Researcher: The target is UPF0147 protein GXO28_07170 from Methanopyri, possibly one domain of it: MTDYSQIFEQCRQLLDERIIQDDQIPRNVRRAAKKAIEILEDEGQSPGVRASTAISTLEEVVNDQNTPEYARPVLLQVIAALEQVRDEV

The starting nanobody, numbered sequentially along its chain, is: QVQLQESGGGLVQAGDSLRLSCAASGRVFSILIMGWFRQAPGKEREFVAGIIWLTGSTHYADFVKGRFTISRDNVKNTVYLQMNSLKPEDTAVYYCAADKNGDGQYTPGAFNYWGQGTQVTVSS

This is the structural model for those sequences.
């Protein structure tokens, strides 16, 4: 089994440091990152559900016209890591 | 602030193997990509190998195909470069690098944190 808790913690740290703490990034993008973290921290849901729901949340902003180009690689890499958790059995 | 420290360089003969290490310290949780670059005397610094910290995905320069392997240890915050089948043209100072803003590019300009370098010398 994949150690999903380590991956979730790494995603949380990256979103916090690169998205949430950067006030040059629009509020809707920073808010989506905060929501994704809350979803990942909801231990009342299975890891697969947490990963899938967080992916959906981040996908809402990754292609948003207001998302800065430098933020897009960060969001895409978090999504890719969460897809690894979602796809493993 | 991220600090990078390379180790493992040295003098070897053509065909030998060598393993480089790069320990990261400081605010390591902000690293998106780590990589190895090299610089031979009189030449520009060139990309060797990179690894995306979060996913473990690897990328290699064309000249290293099949000979070098980059890997990571997220517990130790260390990146390794295993160099096999070394050639005299691999002689260079090897630098560990970490990016700042996560743009995903493997150019020297994309990386804001650099180690001091470790010399690799391959004799014929």
């Amino acid at each position: 089994m994949t150690d999903y808790s380590q991956i979730f913690e790494q995603c949380r740290q990256l979103l916090d440091e690169r998205i949430i703490q950067d006030d040059q990034i629009p509020r809707n993008v920073r808010r989506a990152a905060k929501k994704a973290i809350e979803i990942l921290e909801d231990e009342g849901q299975s890891p697969g559900v947490r990963a899938s729901t967080a992916i959906s949340t981040l996908e809402e902003v990754v292609n948003d016209q207001n998302t800065p180009e430098y933020a897009r690689p960060v969001l895409l890499q978090v999504i890719a890591a969460l897809e690894q958790v979602r796809d493993e059995v | 602030q991220v600090q990078l420290q390379e180790s493992g360089g040295g003098l070897v003969q053509a065909g030998d193997s060598l393993r480089l290490s790069c320990a990261a310290s400081g605010r390591v949780f902000s690293i998106l990509i780590m990589g190895w670059f090299r610089q031979a005397p009189g030449k520009e610094r060139e990309f060797v190998a990179g690894i995306i910290w979060l996913t473990g995905s690897t990328h290699y320069a064309d000249f290293v195909k099949g000979r070098f392997t980059i890997s990571r240890d997220n517990v130790k915050n260390t990146v390794y470069l295993q160099m096999n089948s070394l050639k005299p043209e691999d002689t260079a100072v090897y630098y560990c690098a970490a990016d700042k803003n996560g743009d995903g590019q493997y150019t020297p300009g994309a990386f804001n944190y650099w180690g001091q370098g470790t010399q690799v010398t391959v004799s014929s």

Modeller: Every structure and outcome here is a computational prediction, with no experimental measurement behind it.

Researcher: Take the binder mutations Thr55→Asn + Asp103→Gly, in CDR2 and CDR3. Is that a gain, a loss or neutral for binding?

Modeller: The starting design has no reliable placement on the target, so neither residue has known contacts. The prediction is a loss. The variant is also unplaced, and the two effects can't be separated.

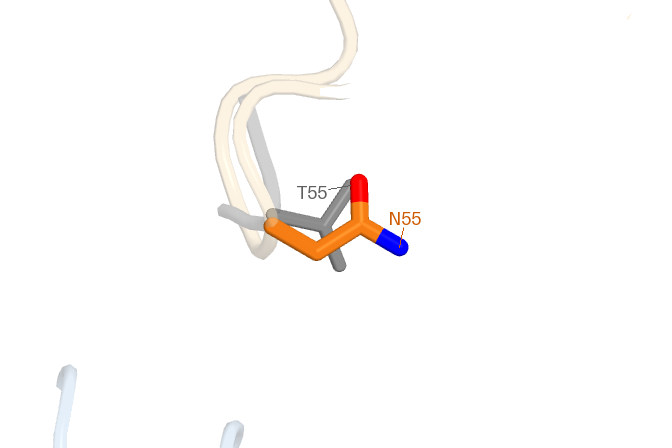
Thr55→Asn with the old binder overlaid on the new pose, old side chain gray and new orange; target residues, blue in these close-ups, are too distant to appear. Only one of the repeated predictions is pictured each time, with dashes for its possible hydrogen bonds; some don't hold up in repeat predictions, and the text doesn't count them.

Researcher: Suppose Leu32→Gln were present in CDR1. Would this be a poorer binder?

Modeller: Yes, it is predicted to be poorer. Swapping a hydrophobic side chain for a polar amide leaves the pose unresolved.

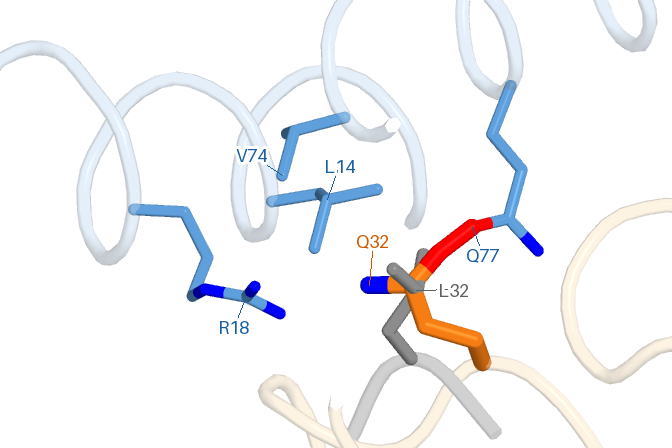
Leu32→Gln with target Leu14, Arg18, Val74 and Gln77.

Researcher: Does Asn101→Tyr, in CDR3, disrupt association?

Modeller: Yes, in the prediction. The ring offers more surface, but no dependable pose emerges to explain the result.

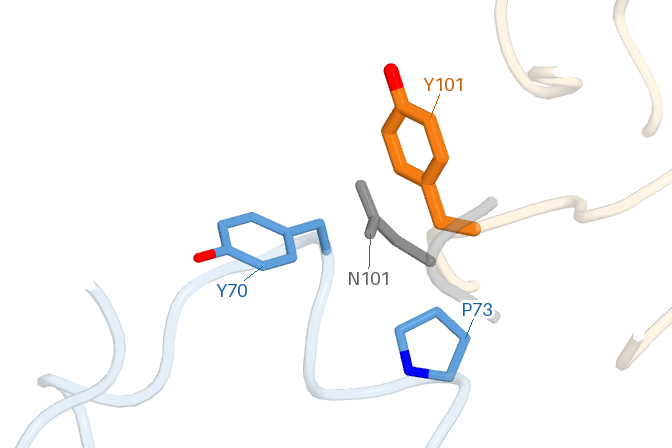
Asn101→Tyr with target Tyr70 and Pro73, the old binder overlaid on the new pose.

Researcher: Does Arg27→Met, in CDR1, outperform the working design?

Modeller: No, it is predicted to underperform. It removes a positive charge, which might matter against this acidic target, though the placement remains uncertain.

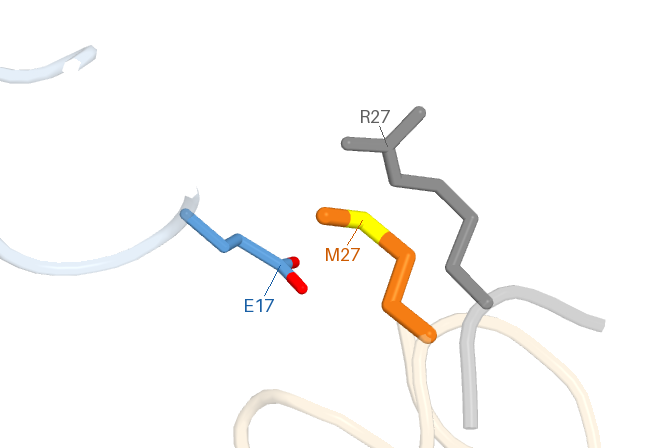
Arg27→Met with target Glu17.

Researcher: How would you label Leu54→Tyr, in CDR2?

Modeller: A predicted loss. Tyrosine is larger and more polar, but without a settled pose I can't tie that to a contact.

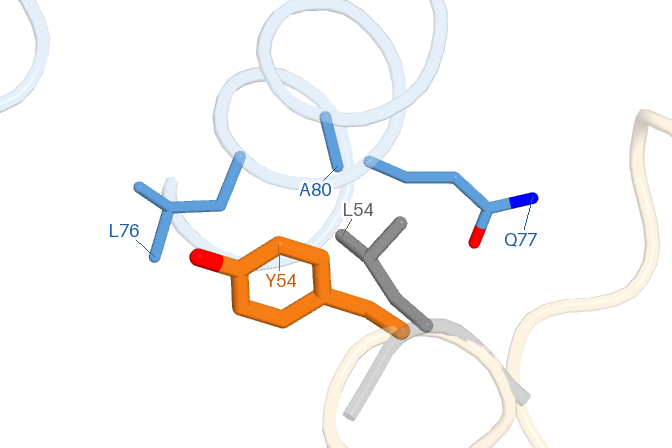
Leu54→Tyr with target Leu76, Gln77 and Ala80, the old binder overlaid on the new pose.

Researcher: With Leu54→Trp + Thr55→Tyr, would binding be poorer?

Modeller: Yes, as modelled. Two neighboring aromatics add considerable bulk to CDR2 without settling the pose. Either could be responsible, so the starting design remains the working design.

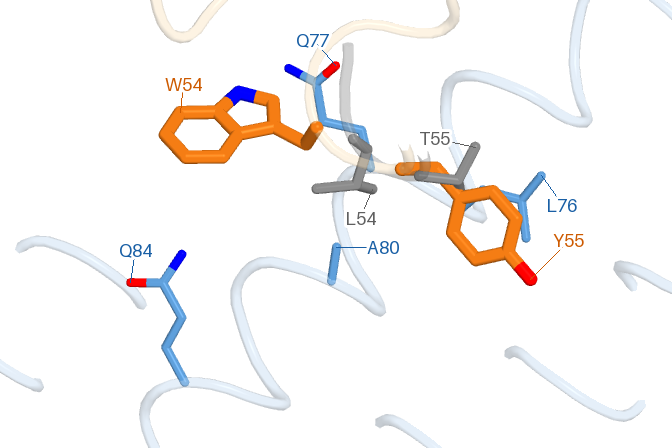
Leu54→Trp + Thr55→Tyr with target Leu76, Gln77, Ala80 and Gln84, the old binder overlaid on the new pose.

Researcher: Does Ile52→Tyr, also in CDR2, disrupt association?

Modeller: No, predicted association is greatly promoted. The binder now takes a defined position on the target's helices, with Tyr52 against the target's Gln77. A flat ring can lie along a glutamine side chain and reach farther than isoleucine, which may anchor the loop. This becomes the working design.

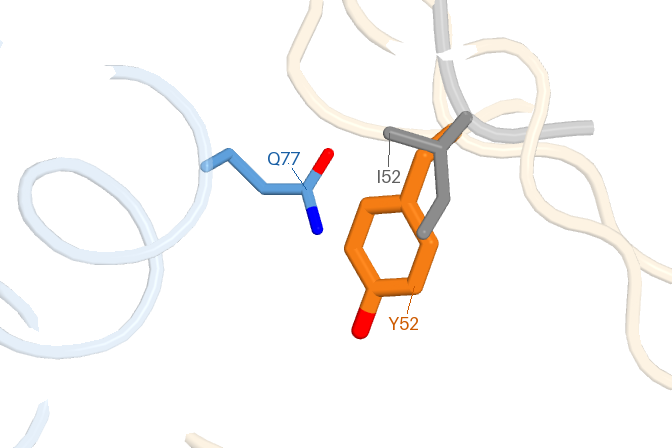
Ile52→Tyr with target Gln77.

Researcher: What about Thr55→Pro + Gly102→Asp? Does that outperform it?

Modeller: Thr55 hydrogen-bonds to the target's Gln77 and packs against Gln77, Ala80 and Ala81. Gly102, in CDR3, grazes the target's Tyr70 and Pro73. The variant is predicted to underperform badly, and the pose becomes uncertain. Proline lacks a hydroxyl and constrains the backbone, while aspartate brings charge to a largely nonpolar patch. Either could hurt.

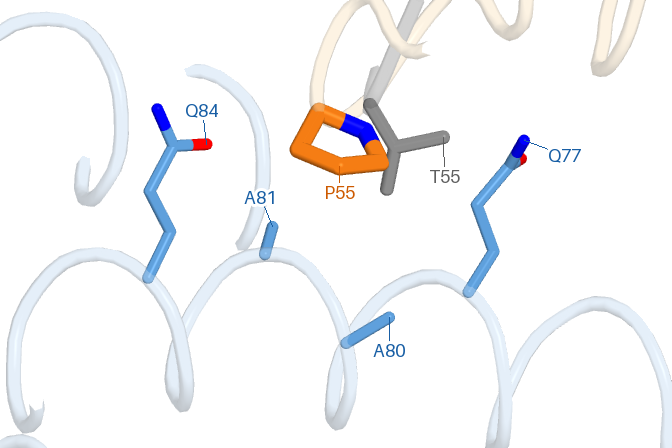
Thr55→Pro with target Gln77, Ala80, Ala81 and Gln84.

Researcher: Is Ile31→Asp + Gly102→Ile a gain, a loss or neutral?

Modeller: Ile31, in CDR1, only brushes the target's Leu14, and Gly102 has those same light contacts. It is a large predicted loss, with no trustworthy pose. Charge near Leu14 or a branched side chain in CDR3 might fit poorly, but neither is isolated.

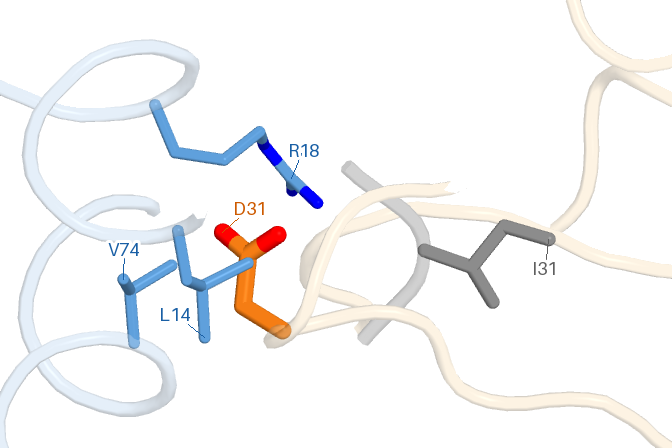
Ile31→Asp with target Leu14, Arg18 and Val74, the variant overlaid on the earlier pose.

Researcher: Suppose Thr55→Ile were the only mutation. A poorer binder?

Modeller: This replaces the threonine that hydrogen-bonds to the target's Gln77 and sits against Ala80 and Ala81. Yes, the prediction is far poorer. Ile55 keeps the packing, and both it and Leu54 bond to Gln77 through their backbones. However, Leu32 loses the target's Pro73, and Leu54 loses the target's Cys11. Threonine's small size and hydroxyl probably help seat the binder in a way that backbone bonds can't replace.

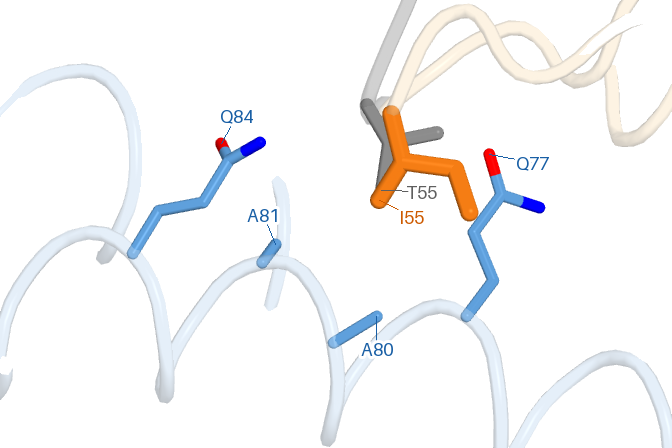
Thr55→Ile with target Gln77, Ala80, Ala81 and Gln84.

Researcher: Does Tyr52→Ile + Asn112→Asp disrupt association?

Modeller: Tyr52 rests on the target's Gln77, while Asn112, in CDR3, has no lasting contact. Yes, predicted association is severely disrupted, and the defined pose disappears. Removing the ring is the likely cause, since adding it alone established the pose, though Asp112 may contribute.

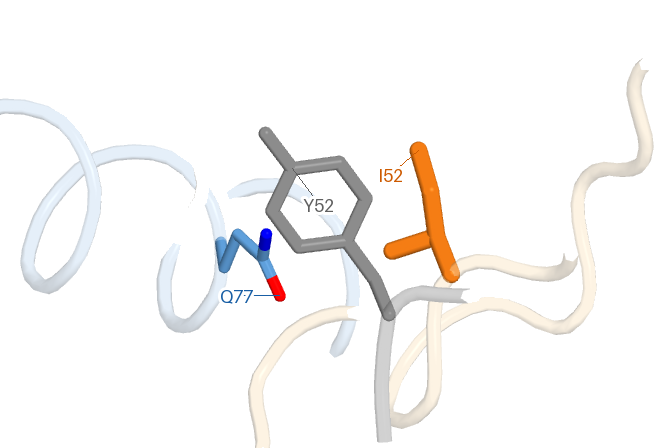
Tyr52→Ile with target Gln77.

Researcher: Does Ser30→Asp, in CDR1, outperform the working design?

Modeller: Ser30 packs against the target's Glu17 and makes a backbone hydrogen bond to its Arg18. No, the variant is predicted to underperform. Asp30 only skims Arg18. The binder's Arg27 loses its salt bridge to Glu17, and Phe29 and Leu32 lose the target's Gln13 and Val74, respectively.

Some contacts appear: Leu32 meets the target's Leu14, and the Phe29 and Thr55 backbones bond to its Arg18 and Gln84. Repulsion between Asp30 and Glu17 plausibly shifts the loop into this less favorable arrangement.

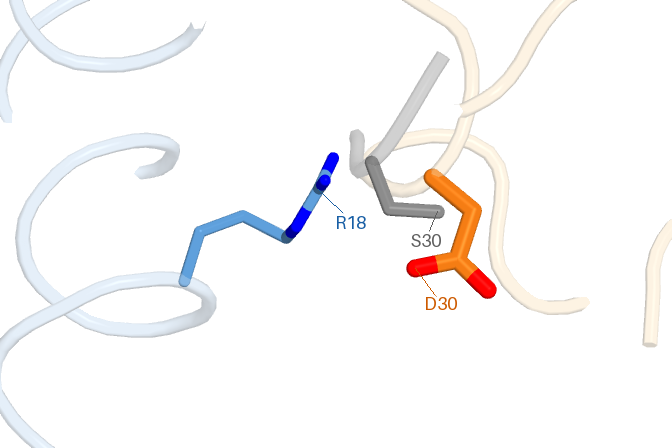
Ser30→Asp with target Arg18, the old binder overlaid on the new pose.

Researcher: How would you label Leu32→Tyr?

Modeller: Leu32 nestles against the target's Pro73, Val74 and Gln77. This is a large predicted loss, leaving no reliable pose. The long, rigid ring probably overfills a space that suits leucine.

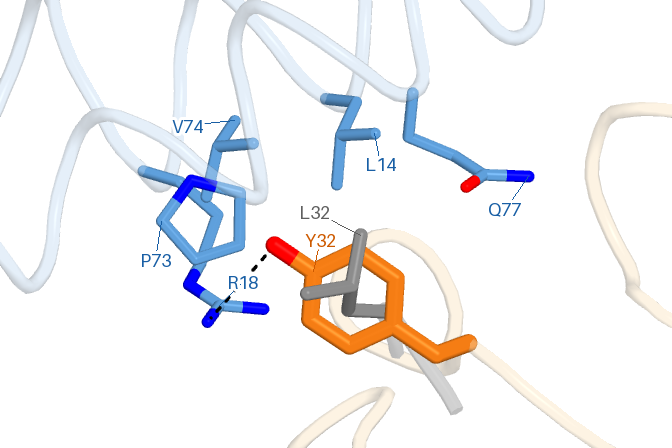
Leu32→Tyr with target Leu14, Arg18, Pro73, Val74 and Gln77.

Researcher: Would Trp53→Leu, in CDR2, make a poorer binder?

Modeller: Trp53 has no persistent contact with the target. No, the variant is predicted to be better, and it becomes the working design. Leu53 has no persistent contact either, so the contacts don't explain the gain. A smaller residue might help the loop position Tyr52 and Leu54.

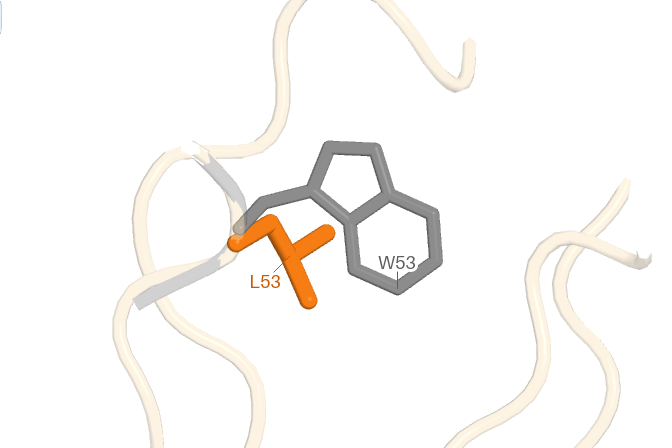
Trp53→Leu, with no target residue near enough to be drawn.

Researcher: Does Leu32→Ser disrupt association?

Modeller: Leu32 still covers the target's Pro73, Val74 and Gln77. Yes, modelled association suffers greatly, and the placement becomes unreliable. Serine is probably too small and polar to fill that space. Together with glutamine and tyrosine, it suggests that both hydrophobicity and size matter here.

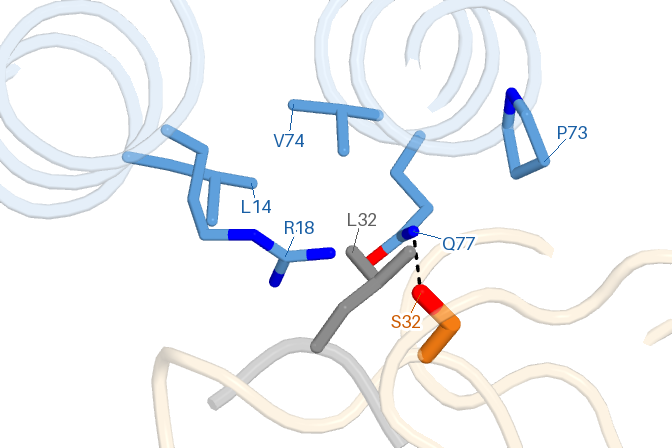
Leu32→Ser with target Leu14, Arg18, Pro73, Val74 and Gln77.

Researcher: Does Phe29→His + Gly102→Tyr outperform the working design?

Modeller: Phe29, in CDR1, lies against the target's Gln13, and Gly102 lightly touches its Arg18, Tyr70 and Pro73. Yes, the variant is predicted to outperform it and is carried forward. His29 keeps the packing and adds a hydrogen bond to Gln13, which phenylalanine's ring cannot make. Tyr102 packs against Pro73, a common pairing of aromatic and proline rings. Both look useful, but neither can take the credit alone.

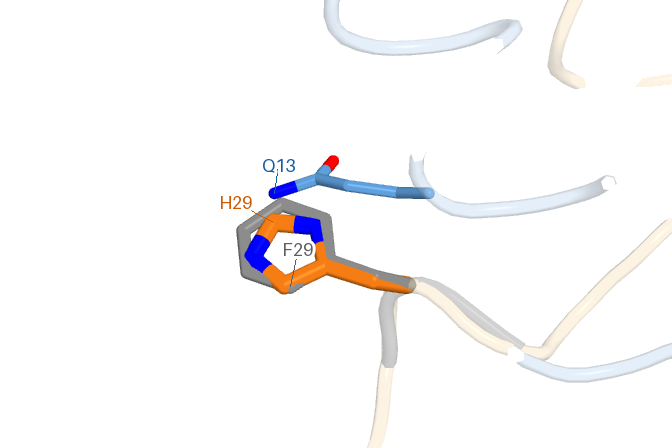
Phe29→His with target Gln13.

Researcher: Is Asn101→Glu a gain, a loss or neutral?

Modeller: Asn101 sits against the target's Tyr70. The prediction is a large loss, with no dependable pose. Glutamate is longer and could be repelled by the target's neighboring Glu69. Since tyrosine also fared worse in the starting design, a compact, neutral residue may fit best.

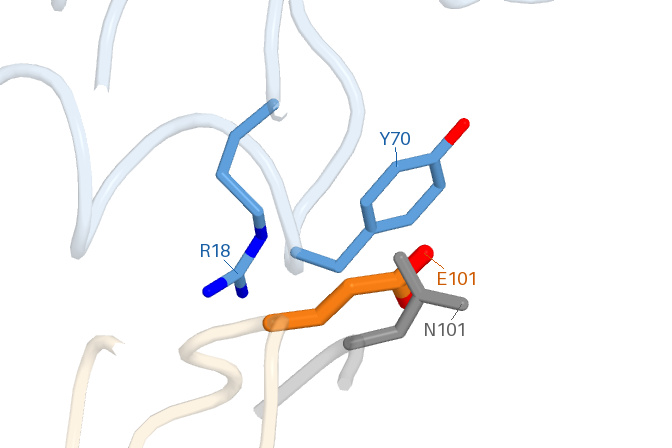
Asn101→Glu with target Arg18 and Tyr70, the variant overlaid on the earlier pose.

Researcher: Suppose Asp99→Trp were present in CDR3. Would binding be poorer?

Modeller: Asp99 forms a salt bridge with the target's Arg18. Yes, predicted binding is much poorer. Trp99 finds no stable contact, and the binder's Leu54 loses the target's Leu14. The charge pair probably helps hold the wider interface in place.

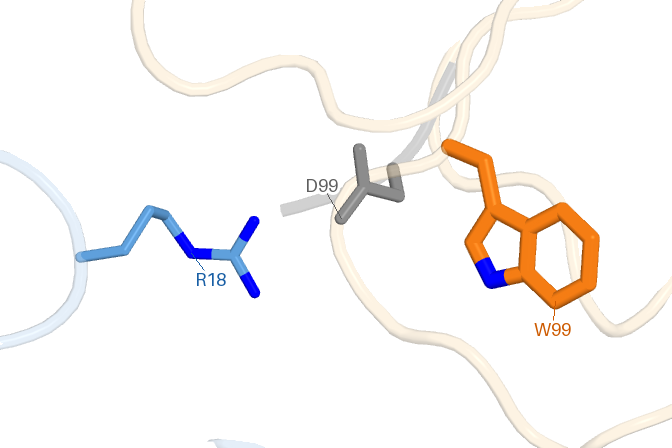
Asp99→Trp with target Arg18.

Researcher: Does Tyr102→Trp disrupt association?

Modeller: Tyr102 leans on the target's Pro73. Yes, predicted association is strongly disrupted, and the pose is no longer defined. The broader double ring may not fit where tyrosine does, so being aromatic seems insufficient.

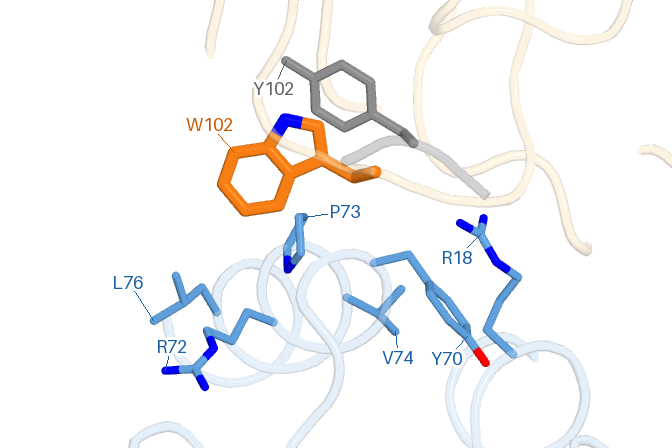
Tyr102→Trp with target Arg18, Tyr70, Arg72, Pro73, Val74 and Leu76.

Researcher: Which design is best overall?

Modeller: The one carrying Phe29→His + Ile52→Tyr + Trp53→Leu + Gly102→Tyr. It is predicted to bind far better than the start, with a well-defined interface. Its sequence is: QVQLQESGGGLVQAGDSLRLSCAASGRVHSILIMGWFRQAPGKEREFVAGIYLLTGSTHYADFVKGRFTISRDNVKNTVYLQMNSLKPEDTAVYYCAADKNYDGQYTPGAFNYWGQGTQVTVSS

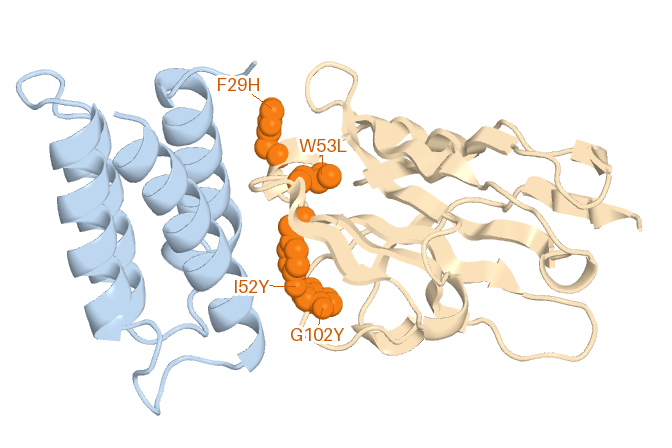
The whole final complex, target pale blue and binder pale orange, with side chains that differ from the start as orange spheres.

Researcher: What does this target want from a binder?

Modeller: The predictions favor close packing on its helices around Gln77. That means an aromatic tyrosine at binder position 52, a small hydroxyl-bearing threonine at 55, and leucines at 32 and 54. Leu32 covers the target's Pro73, Val74 and Gln77, while Leu54 spans its Gln10, Cys11, Leu14, Gln77, Val78 and Ala81. Leucine is also preferred to tryptophan at 53, despite making no steady contact.

Around that core, they favor matched charges: binder Arg27 with target Glu17, and binder Asp99 with target Arg18. The backbones of the binder's Ser30 and Lys100 also hydrogen-bond to Arg18. A neutral Asn101 suits the target's Tyr70, and His29 and Tyr102, supported only as a pair, meet its Gln13 and Pro73.

They disfavor acidic side chains at binder positions 30 and 101, polar or oversized ones at 32 and 54, isoleucine at 55, and tryptophan at 99 or 102.